The starting design is a minibinder of 64 residues with three helices, and the prediction cannot say with confidence where it sits on its target, the bacterial response regulator ArlR.

The target sequence is: MKKILLIEDERNLHKVLNDYLQGEEIEIISAFDGEEGIKKAKELKPDVVILDLVLPKIQGMDVLRELKKDEVTKHIPIIIFTNLHDFNAIQESVECGVNCYLLKSDYKIEDLLKRVKQVIK

The binder starts as: QSEEELEKKMLEVFKNMVNSSMEEFLEKELEKLEQKKGESSKSKLKRRLLKKMIKFFKKKKKQQ

Modelled complex:
């Protein structure tokens, strides 16, 4: 059973992903803010993290830095899925070791899941 | 992490970002950078990368 941690404050995306993955051997672990996301990444050790950089409480870039710094979580692949159009955010994500930065305005759920499945093979 | 490794990783990320709006975004970022005076090592890397990615997306559009 592969595990996806979705760190996203908008609940609709969590529901859509769960509905889309029904019947597959893939589980969605939901976190609705950065603090919850960091905790669950460390405790549940997902196979991939989908991270929105725009989050309440702890900013998504700080979540990214924390996950990539910690020995427990630093090797977990992270896919950025966000509306943040910012070159510095993209550069900092790549500097942290992120290989996939997807803009929500450009990518549908099907495209996101295709990238997720490529990462978790 | 050398500048060459970062540049390679950035290019791979941008190549996987498939859309027409990315070229416009990169051109706007380059315009902002060229309007600034002064030059840092981070600024030099950013300028070089932006130019390479704009060229990549223009070439890709012609092939499509």
């Amino acid at each position: 059973m592969k595990k996806i941690l979705l760190i996203e404050d908008e609940r609709n995306l969590h529901k859509v992903l769960n509905d889309y993955l029904q019947g597959e051997e893939i589980e969605i672990i939901s976190a609705f803010d950065g603090e919850e996301g960091i905790k669950k990444a460390k405790e549940l050790k997902p196979d991939v993290v989908i991270l929105d950089l725009v989050l309440p409480k702890i900013q998504g870039m700080d979540v990214l830095r924390e996950l990539k710094k910690d020995e427990v979580t630093k090797h977990i692949p992270i896919i950025i899925f966000t509306n943040l159009h910012d070159f510095n955010a993209i550069q900092e994500s790549v500097e942290c070791g992120v290989n996939c930065y997807l803009l929500k305005s450009d990518y549908k759920i099907e495209d996101l899941l295709k990238r997720v499945k490529q990462v978790i093979k | 992490q050398s500048e060459e490794e970062l540049e390679k990783k950035m290019l791979e990320v941008f190549k996987n970002m498939v859309n027409s709006s990315m070229e416009e975004f990169l051109e706007k970022e380059l315009e902002k950078l060229e309007q600034k005076k002064g030059e840092s090592s981070k600024s030099k890397l950013k300028r070089r990368l932006l130019k390479k990615m704009i060229k990549f997306f223009k070439k890709k559009k012609k092939q499509q």

Every structure and outcome here is computed, by predicting the complex and scoring its interface, and none is measured. Each candidate makes substitutions in the current lead, the best binder so far, and is compared with it.

What happens when the starting design takes V13S/F25I/K46Y, a substitution in each helix? The candidate ranks worse. A valine turns polar, an aromatic ring becomes a branched chain, and a lysine loses its charge. Neither design is placed reliably on the target, so contacts cannot explain the result.

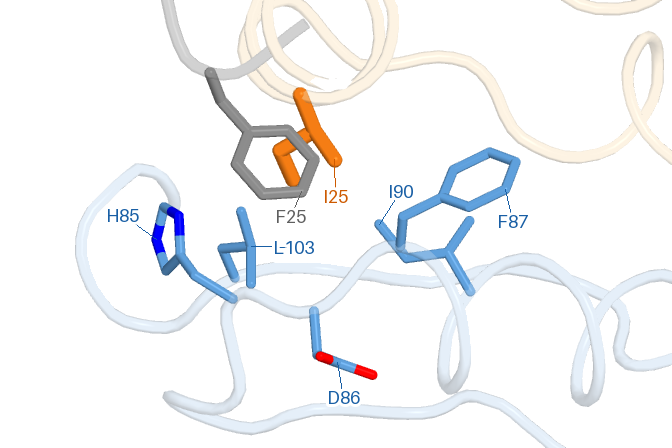
F25I is shown near target H85, F87 and I90, with the old side chain gray, the new one orange and target residues blue. Each close-up shows one of several predicted models, with close polar atoms joined by dashes; the text goes by what most predictions agree on, which may be fewer bonds.

How does L49D/L50V fare in the third helix? It comes out behind in the prediction, and the starting design stays. Neighboring leucines give way to an acid and a smaller branched residue, both generally less comfortable in a helix. That may matter, but there is still no dependable interface to inspect.

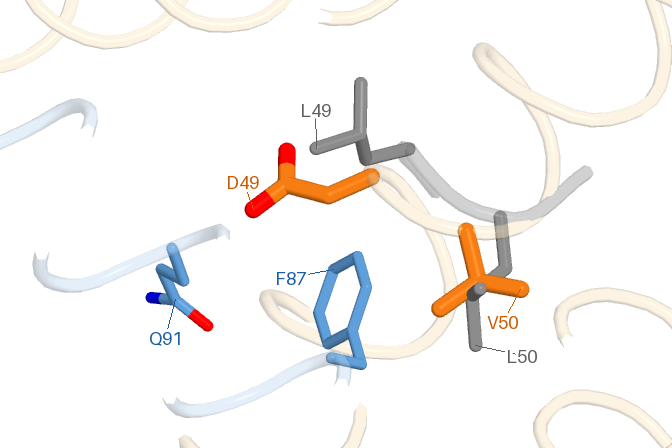
L49D/L50V is shown with target F87 and Q91.

What does V18D do, in the loop after the first helix? It ranks far better and becomes the current lead. The binder now has a credible position, with a backbone hydrogen bond from D18 to target D106. This brings like charges close, so attraction between these side chains is not the explanation. Perhaps aspartate allows a loop shape that valine discourages.

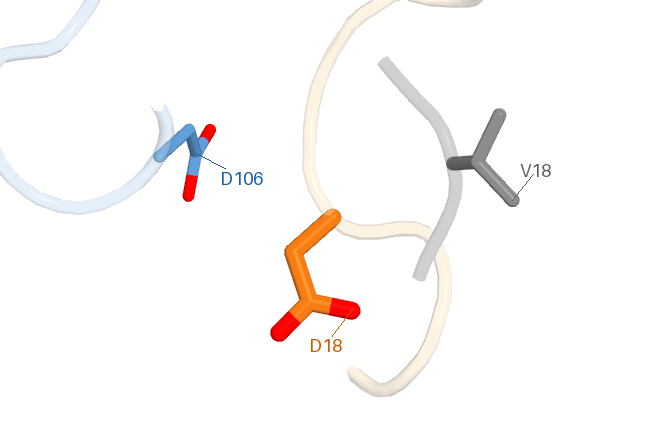
V18D is shown beside target D106, with the designs overlaid.

Where does M17H/L49M leave things? The candidate ranks lower and is dropped. Binder M17 lay against target H85, I90, Y101 and L103; in a shifted pose, histidine hydrogen-bonds to the Y101 backbone and rests on L102 and Y107. Binder L49 met target Q91, whereas methionine only grazes F87. Binder F14 also loses target F87, and neither substitution can be blamed alone.

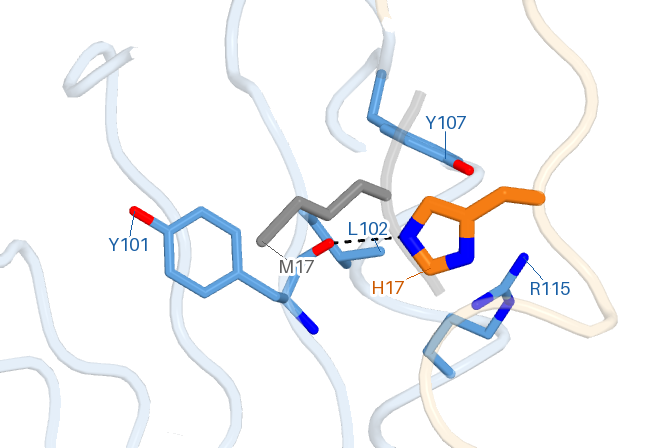
M17H is shown in overlay with target Y101, L102, Y107 and R115.

What about E3V/M10I/F14T, all in the first helix? It is predicted to bind far more weakly, and its position becomes uncertain. Binder E3 had no lasting contact, but M10 covered target F87, I90, Q91 and V94, while binder F14 leaned on F87 and I90. Shortening both side chains plausibly undermines the hold on this largely hydrophobic patch.

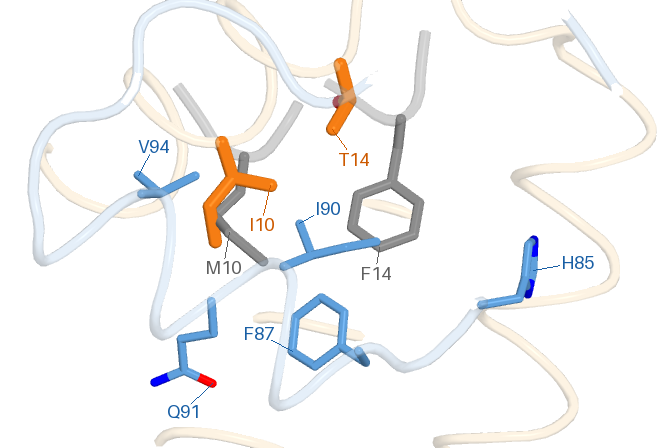
M10I and F14T are shown with target F87, I90, Q91 and V94.

How does M17V/L26F compare? It comes out ahead in the prediction, and both substitutions are kept. The pose shifts, and V17 rests on target Y107 in place of methionine's former partners. Binder L26 touched target F87, and the larger F26 reaches I90 as well, while binder V13 gains target V94 and C100. The ring may cover the patch better, though its share of the gain is not isolated.

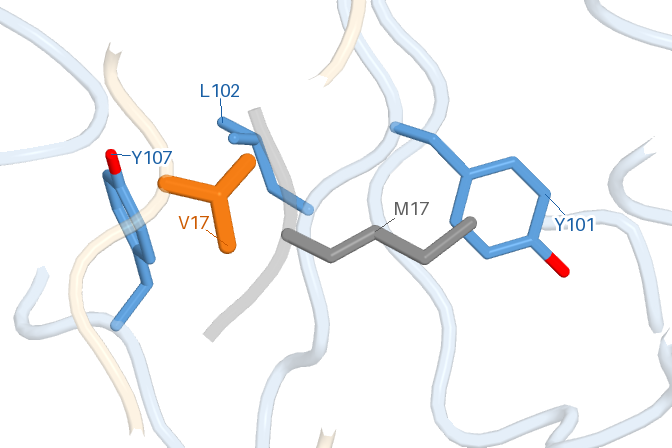
M17V is shown in overlay with target Y101, L102 and Y107.

What follows from E24G/F25I in the second helix? This pair ranks higher and is carried forward. Position 24 has no steady partner before or after. Binder I25 keeps phenylalanine's contacts with target H85, F87 and I90 but leaves D86, and binder M10 trades target I90 for F87 and Q91. A compact hydrophobe appears sufficient at 25, even though F25I earlier belonged to a losing combination.

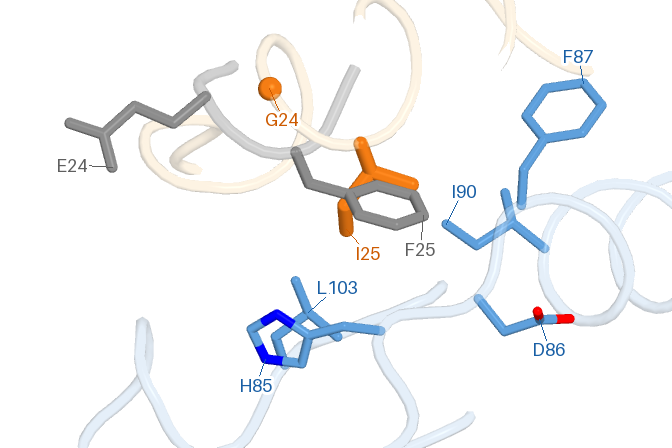
E24G/F25I is shown with target H85, D86, F87 and I90.

Does F14T/N16D change the ranking? It is inferior by the score, so the current lead stands. Binder N16 had a backbone hydrogen bond to target R115; aspartate makes a salt bridge with R115 and a hydrogen bond to Y107. But where binder F14 lay against target I90 and Y101, threonine only brushes I90. Losing the ring probably costs more than the polar contacts return.

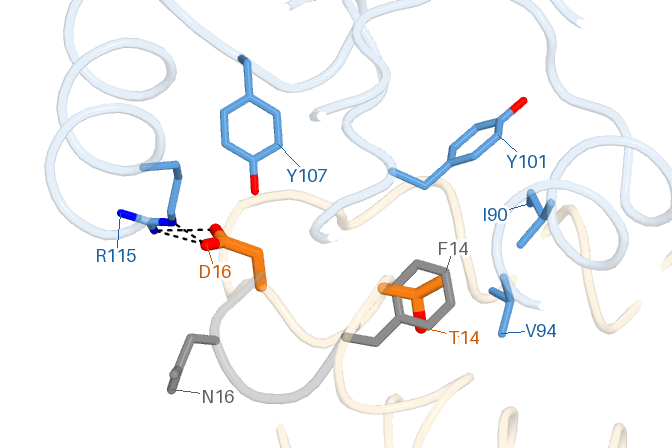
F14T/N16D is shown with target I90, Y101, Y107 and R115.

What if the first helix takes L6Y/K9Y? The candidate ranks far worse, with no trustworthy placement. Binder L6 nestled against target Q91 and V94, while K9 only skimmed target V94 and E95. Tyrosines may be too bulky where these helices meet, although either substitution could be responsible.

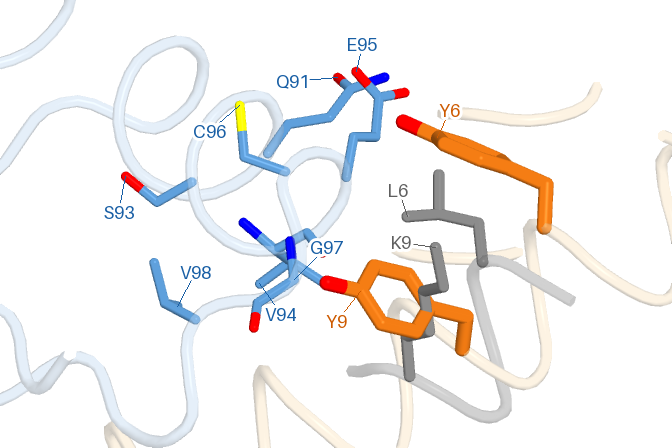
L6Y/K9Y is shown in overlay with target Q91, V94 and E95.

What is the effect of removing a charge with E29Q? The binder is predicted to bind more weakly. Glutamate rested on target F87; glutamine keeps that contact, adds D86, and hydrogen-bonds to the backbone of H85 and F87. Elsewhere, binder I25 loses target F87, M10 loses target Q91, and D18 loses target Y107. The local gains seem to come at the expense of the wider fit.

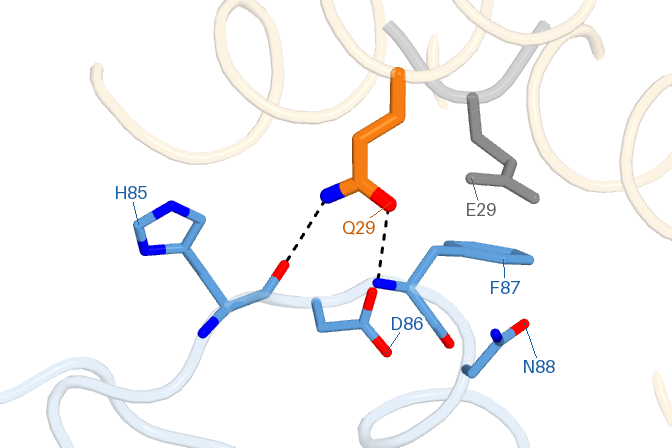
E29Q is shown with target H85, D86, F87 and N88.

And how does Q1F/L6K/L50R turn out? It falls far behind in the prediction and can no longer be located with confidence. Binder Q1 hardly reached target E95, but L6 sat on target Q91 and V94, and L50 on target F87. Replacing these leucines with charged residues likely spoils hydrophobic contacts, though the individual effects are unknown.

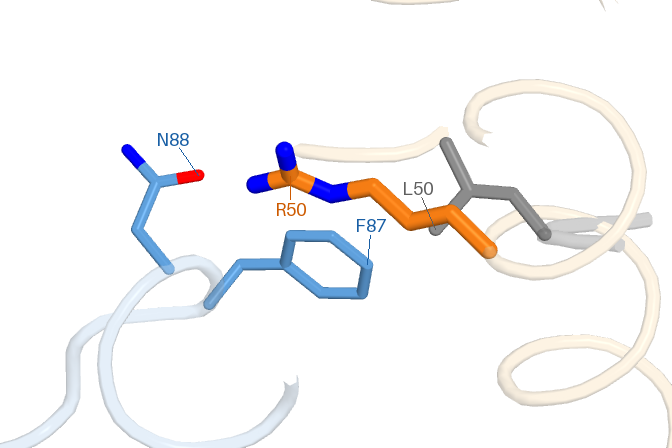
L50R is shown in overlay with target F87 and N88.

Where does S20D/E29I land? It ranks far lower. Binder I29 touches target F87 just as glutamate did. Binder S20, however, hydrogen-bonded to target D106, and D20 finds no stable partner; neighboring S21 loses its backbone bond to D106 too. Repulsion between the aspartates is a reasonable inference, without excluding a cost from E29I.

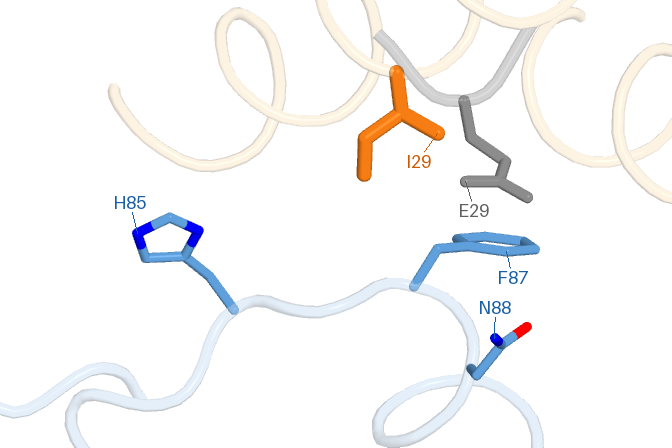
E29I is shown with target H85, F87 and N88.

What comes of Q1S/N16D/L45R? It is superior by the score and becomes the current lead. The substituted residues explain little: S1 gives up a faint contact with target E95, position 45 stays off the interface, and D16 only grazes target Y107 and R115, without asparagine's backbone bond. The gain may be indirect, since binder N19 now hydrogen-bonds to the backbone of target Y101 and L103 and lies against L103.

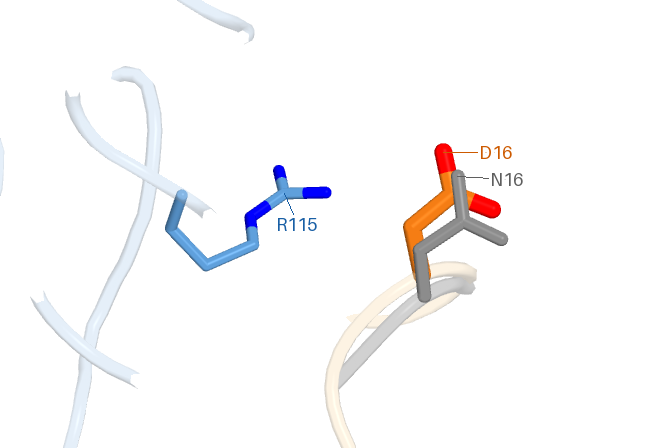
N16D is shown beside target R115.

How does the prediction treat L6M/M10I/E34I? The candidate ranks far worse. Binder M6 retains target V94 and E95 but loses Q91. Binder M10 spanned target F87, Q91 and V94, whereas isoleucine reaches only V94. Position 34 has no regular contact either way, which points toward the first helix as the source of the loss.

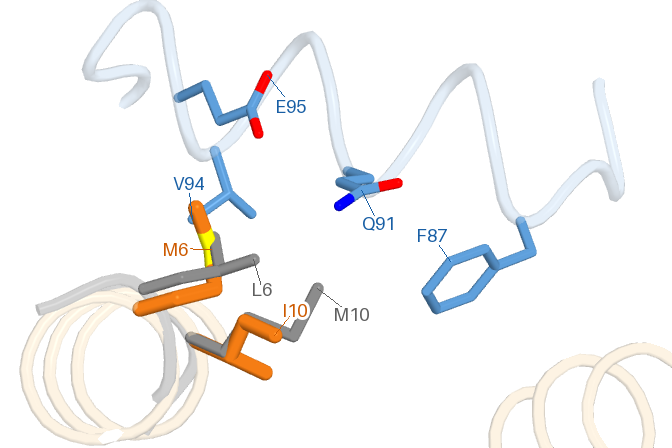
L6M and M10I are shown with target F87, Q91, V94 and E95.

What about the same pair in L6M/M10I/E31K? This too comes out far behind in the prediction. Binder position 31 stays clear of the target, while M6 again loses target Q91 and I10 loses target F87 and Q91. The repetition implicates the shared pair without separating its members. Isoleucine, branching close to the backbone, may lack methionine's reach.

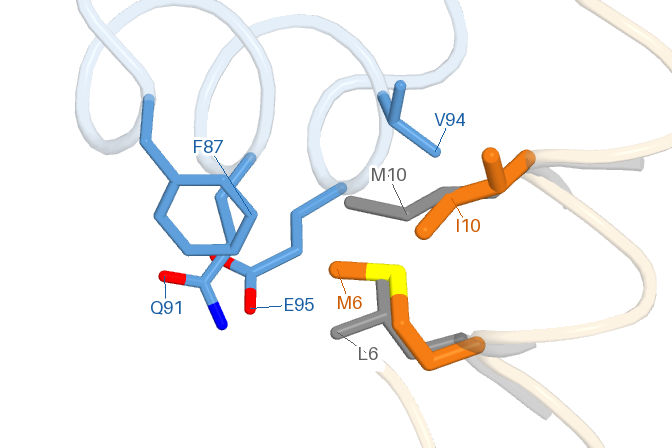
Target F87, Q91, V94 and E95 are drawn around L6M and M10I.

What does a proline do in the loop, as N19P? The ranking is about the same, and the current lead keeps N19. Proline gives up asparagine's hydrogen bonds to target Y101 and L103, and binder S20 and S21 lose bonds to target D106. Binder D16 gains a backbone bond to target R115, but the contacts do not readily explain so little change.

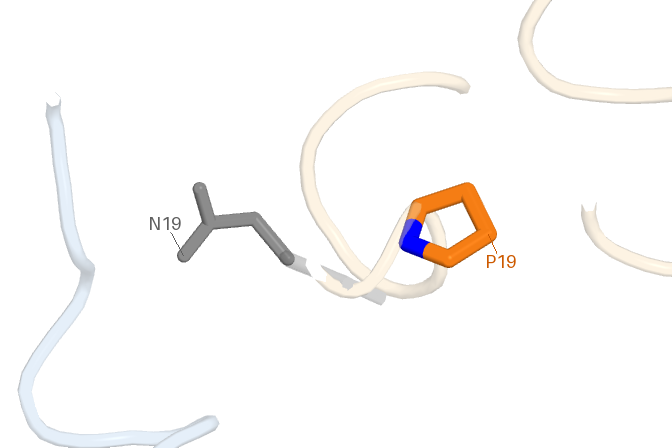
N19P is shown with the designs overlaid and no target residue drawn.

How does L6F/M22L, which keeps both positions hydrophobic, perform? It is predicted to bind far more weakly. Binder F6 has leucine's partners, target Q91, V94 and E95, yet nearby M10 loses target F87 and Q91. Binder M22 bridged target I90 and L103, and leucine holds only L103. Crowding by the ring, shorter reach at 22, or both could account for this.

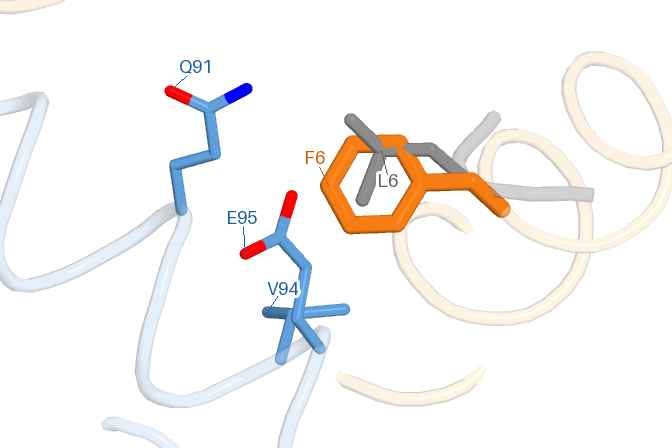
L6F is shown with target Q91, V94 and E95.

What results from M10I/S21I? It is far inferior by the score. Binder I10 again keeps only target V94. Binder S21 hydrogen-bonded to target D106 through backbone and side chain, while isoleucine, lacking a hydroxyl, merely brushes L103 and D106. Binder N19 and M22 also lose target L103, so both the hydrophobic and polar parts of the interface appear to suffer.

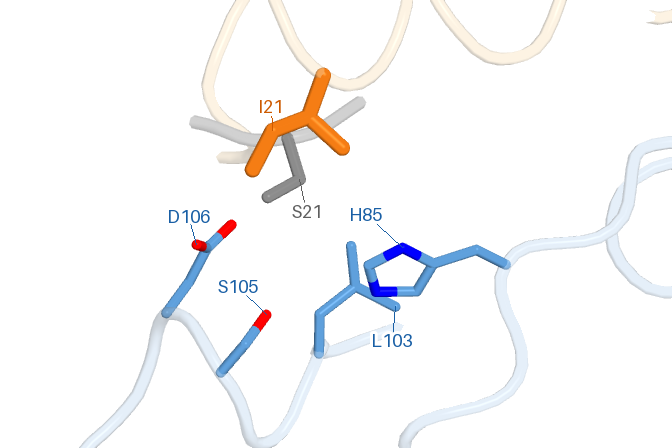
S21I is shown with target H85, L103, S105 and D106.

The best design overall carries Q1S/N16D/M17V/V18D/E24G/F25I/L26F/L45R. It ranks far better than the start, and its interface is predicted with confidence.

Its sequence is: SSEEELEKKMLEVFKDVDNSSMEGIFEKELEKLEQKKGESSKSKRKRRLLKKMIKFFKKKKKQQ

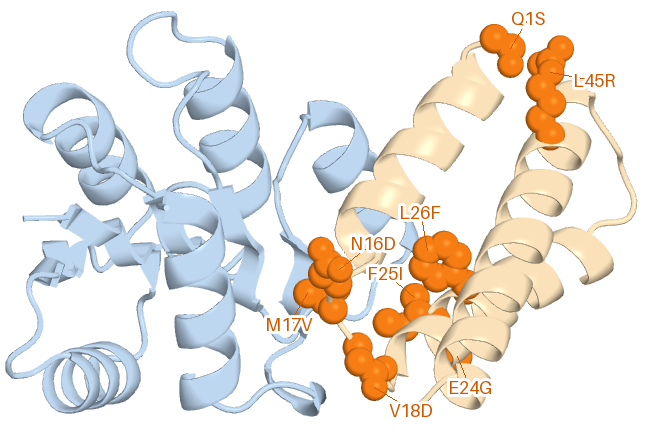
The final complex is shown with the target pale blue, the binder pale orange and side chains that differ from the start as orange spheres.

So what does this target want from a binder? The predictions favor closely fitted hydrophobic cover over target F87, I90, Q91 and V94. The binder supplies it with leucine at 6, a long, flexible methionine at 10 and an aromatic ring at 14, supported by V13, M22, I25, F26 and L50. Most of these preferences are inferred from combined substitutions. At 29, also against target F87, glutamate is favored over glutamine.

Beside that patch, the predictions favor a mostly polar stretch of binder. V17 lies on target L102, Y107 and R115, and D18, the only substitution to bring a large gain alone, ends with a backbone bond to target Y107. Small hydroxyl side chains at 20 and 21 suit target D106. Binder N19 bonds to the target backbone, though proline there ranks similarly.

The predictions argue against combinations that put aromatic bulk or charge at binder position 6, shorten 10, 14 or 22, charge 50, or replace the serines with an acid or a hydrophobe. They favor preserving the hydrophobic fit over adding polar contacts that disturb it.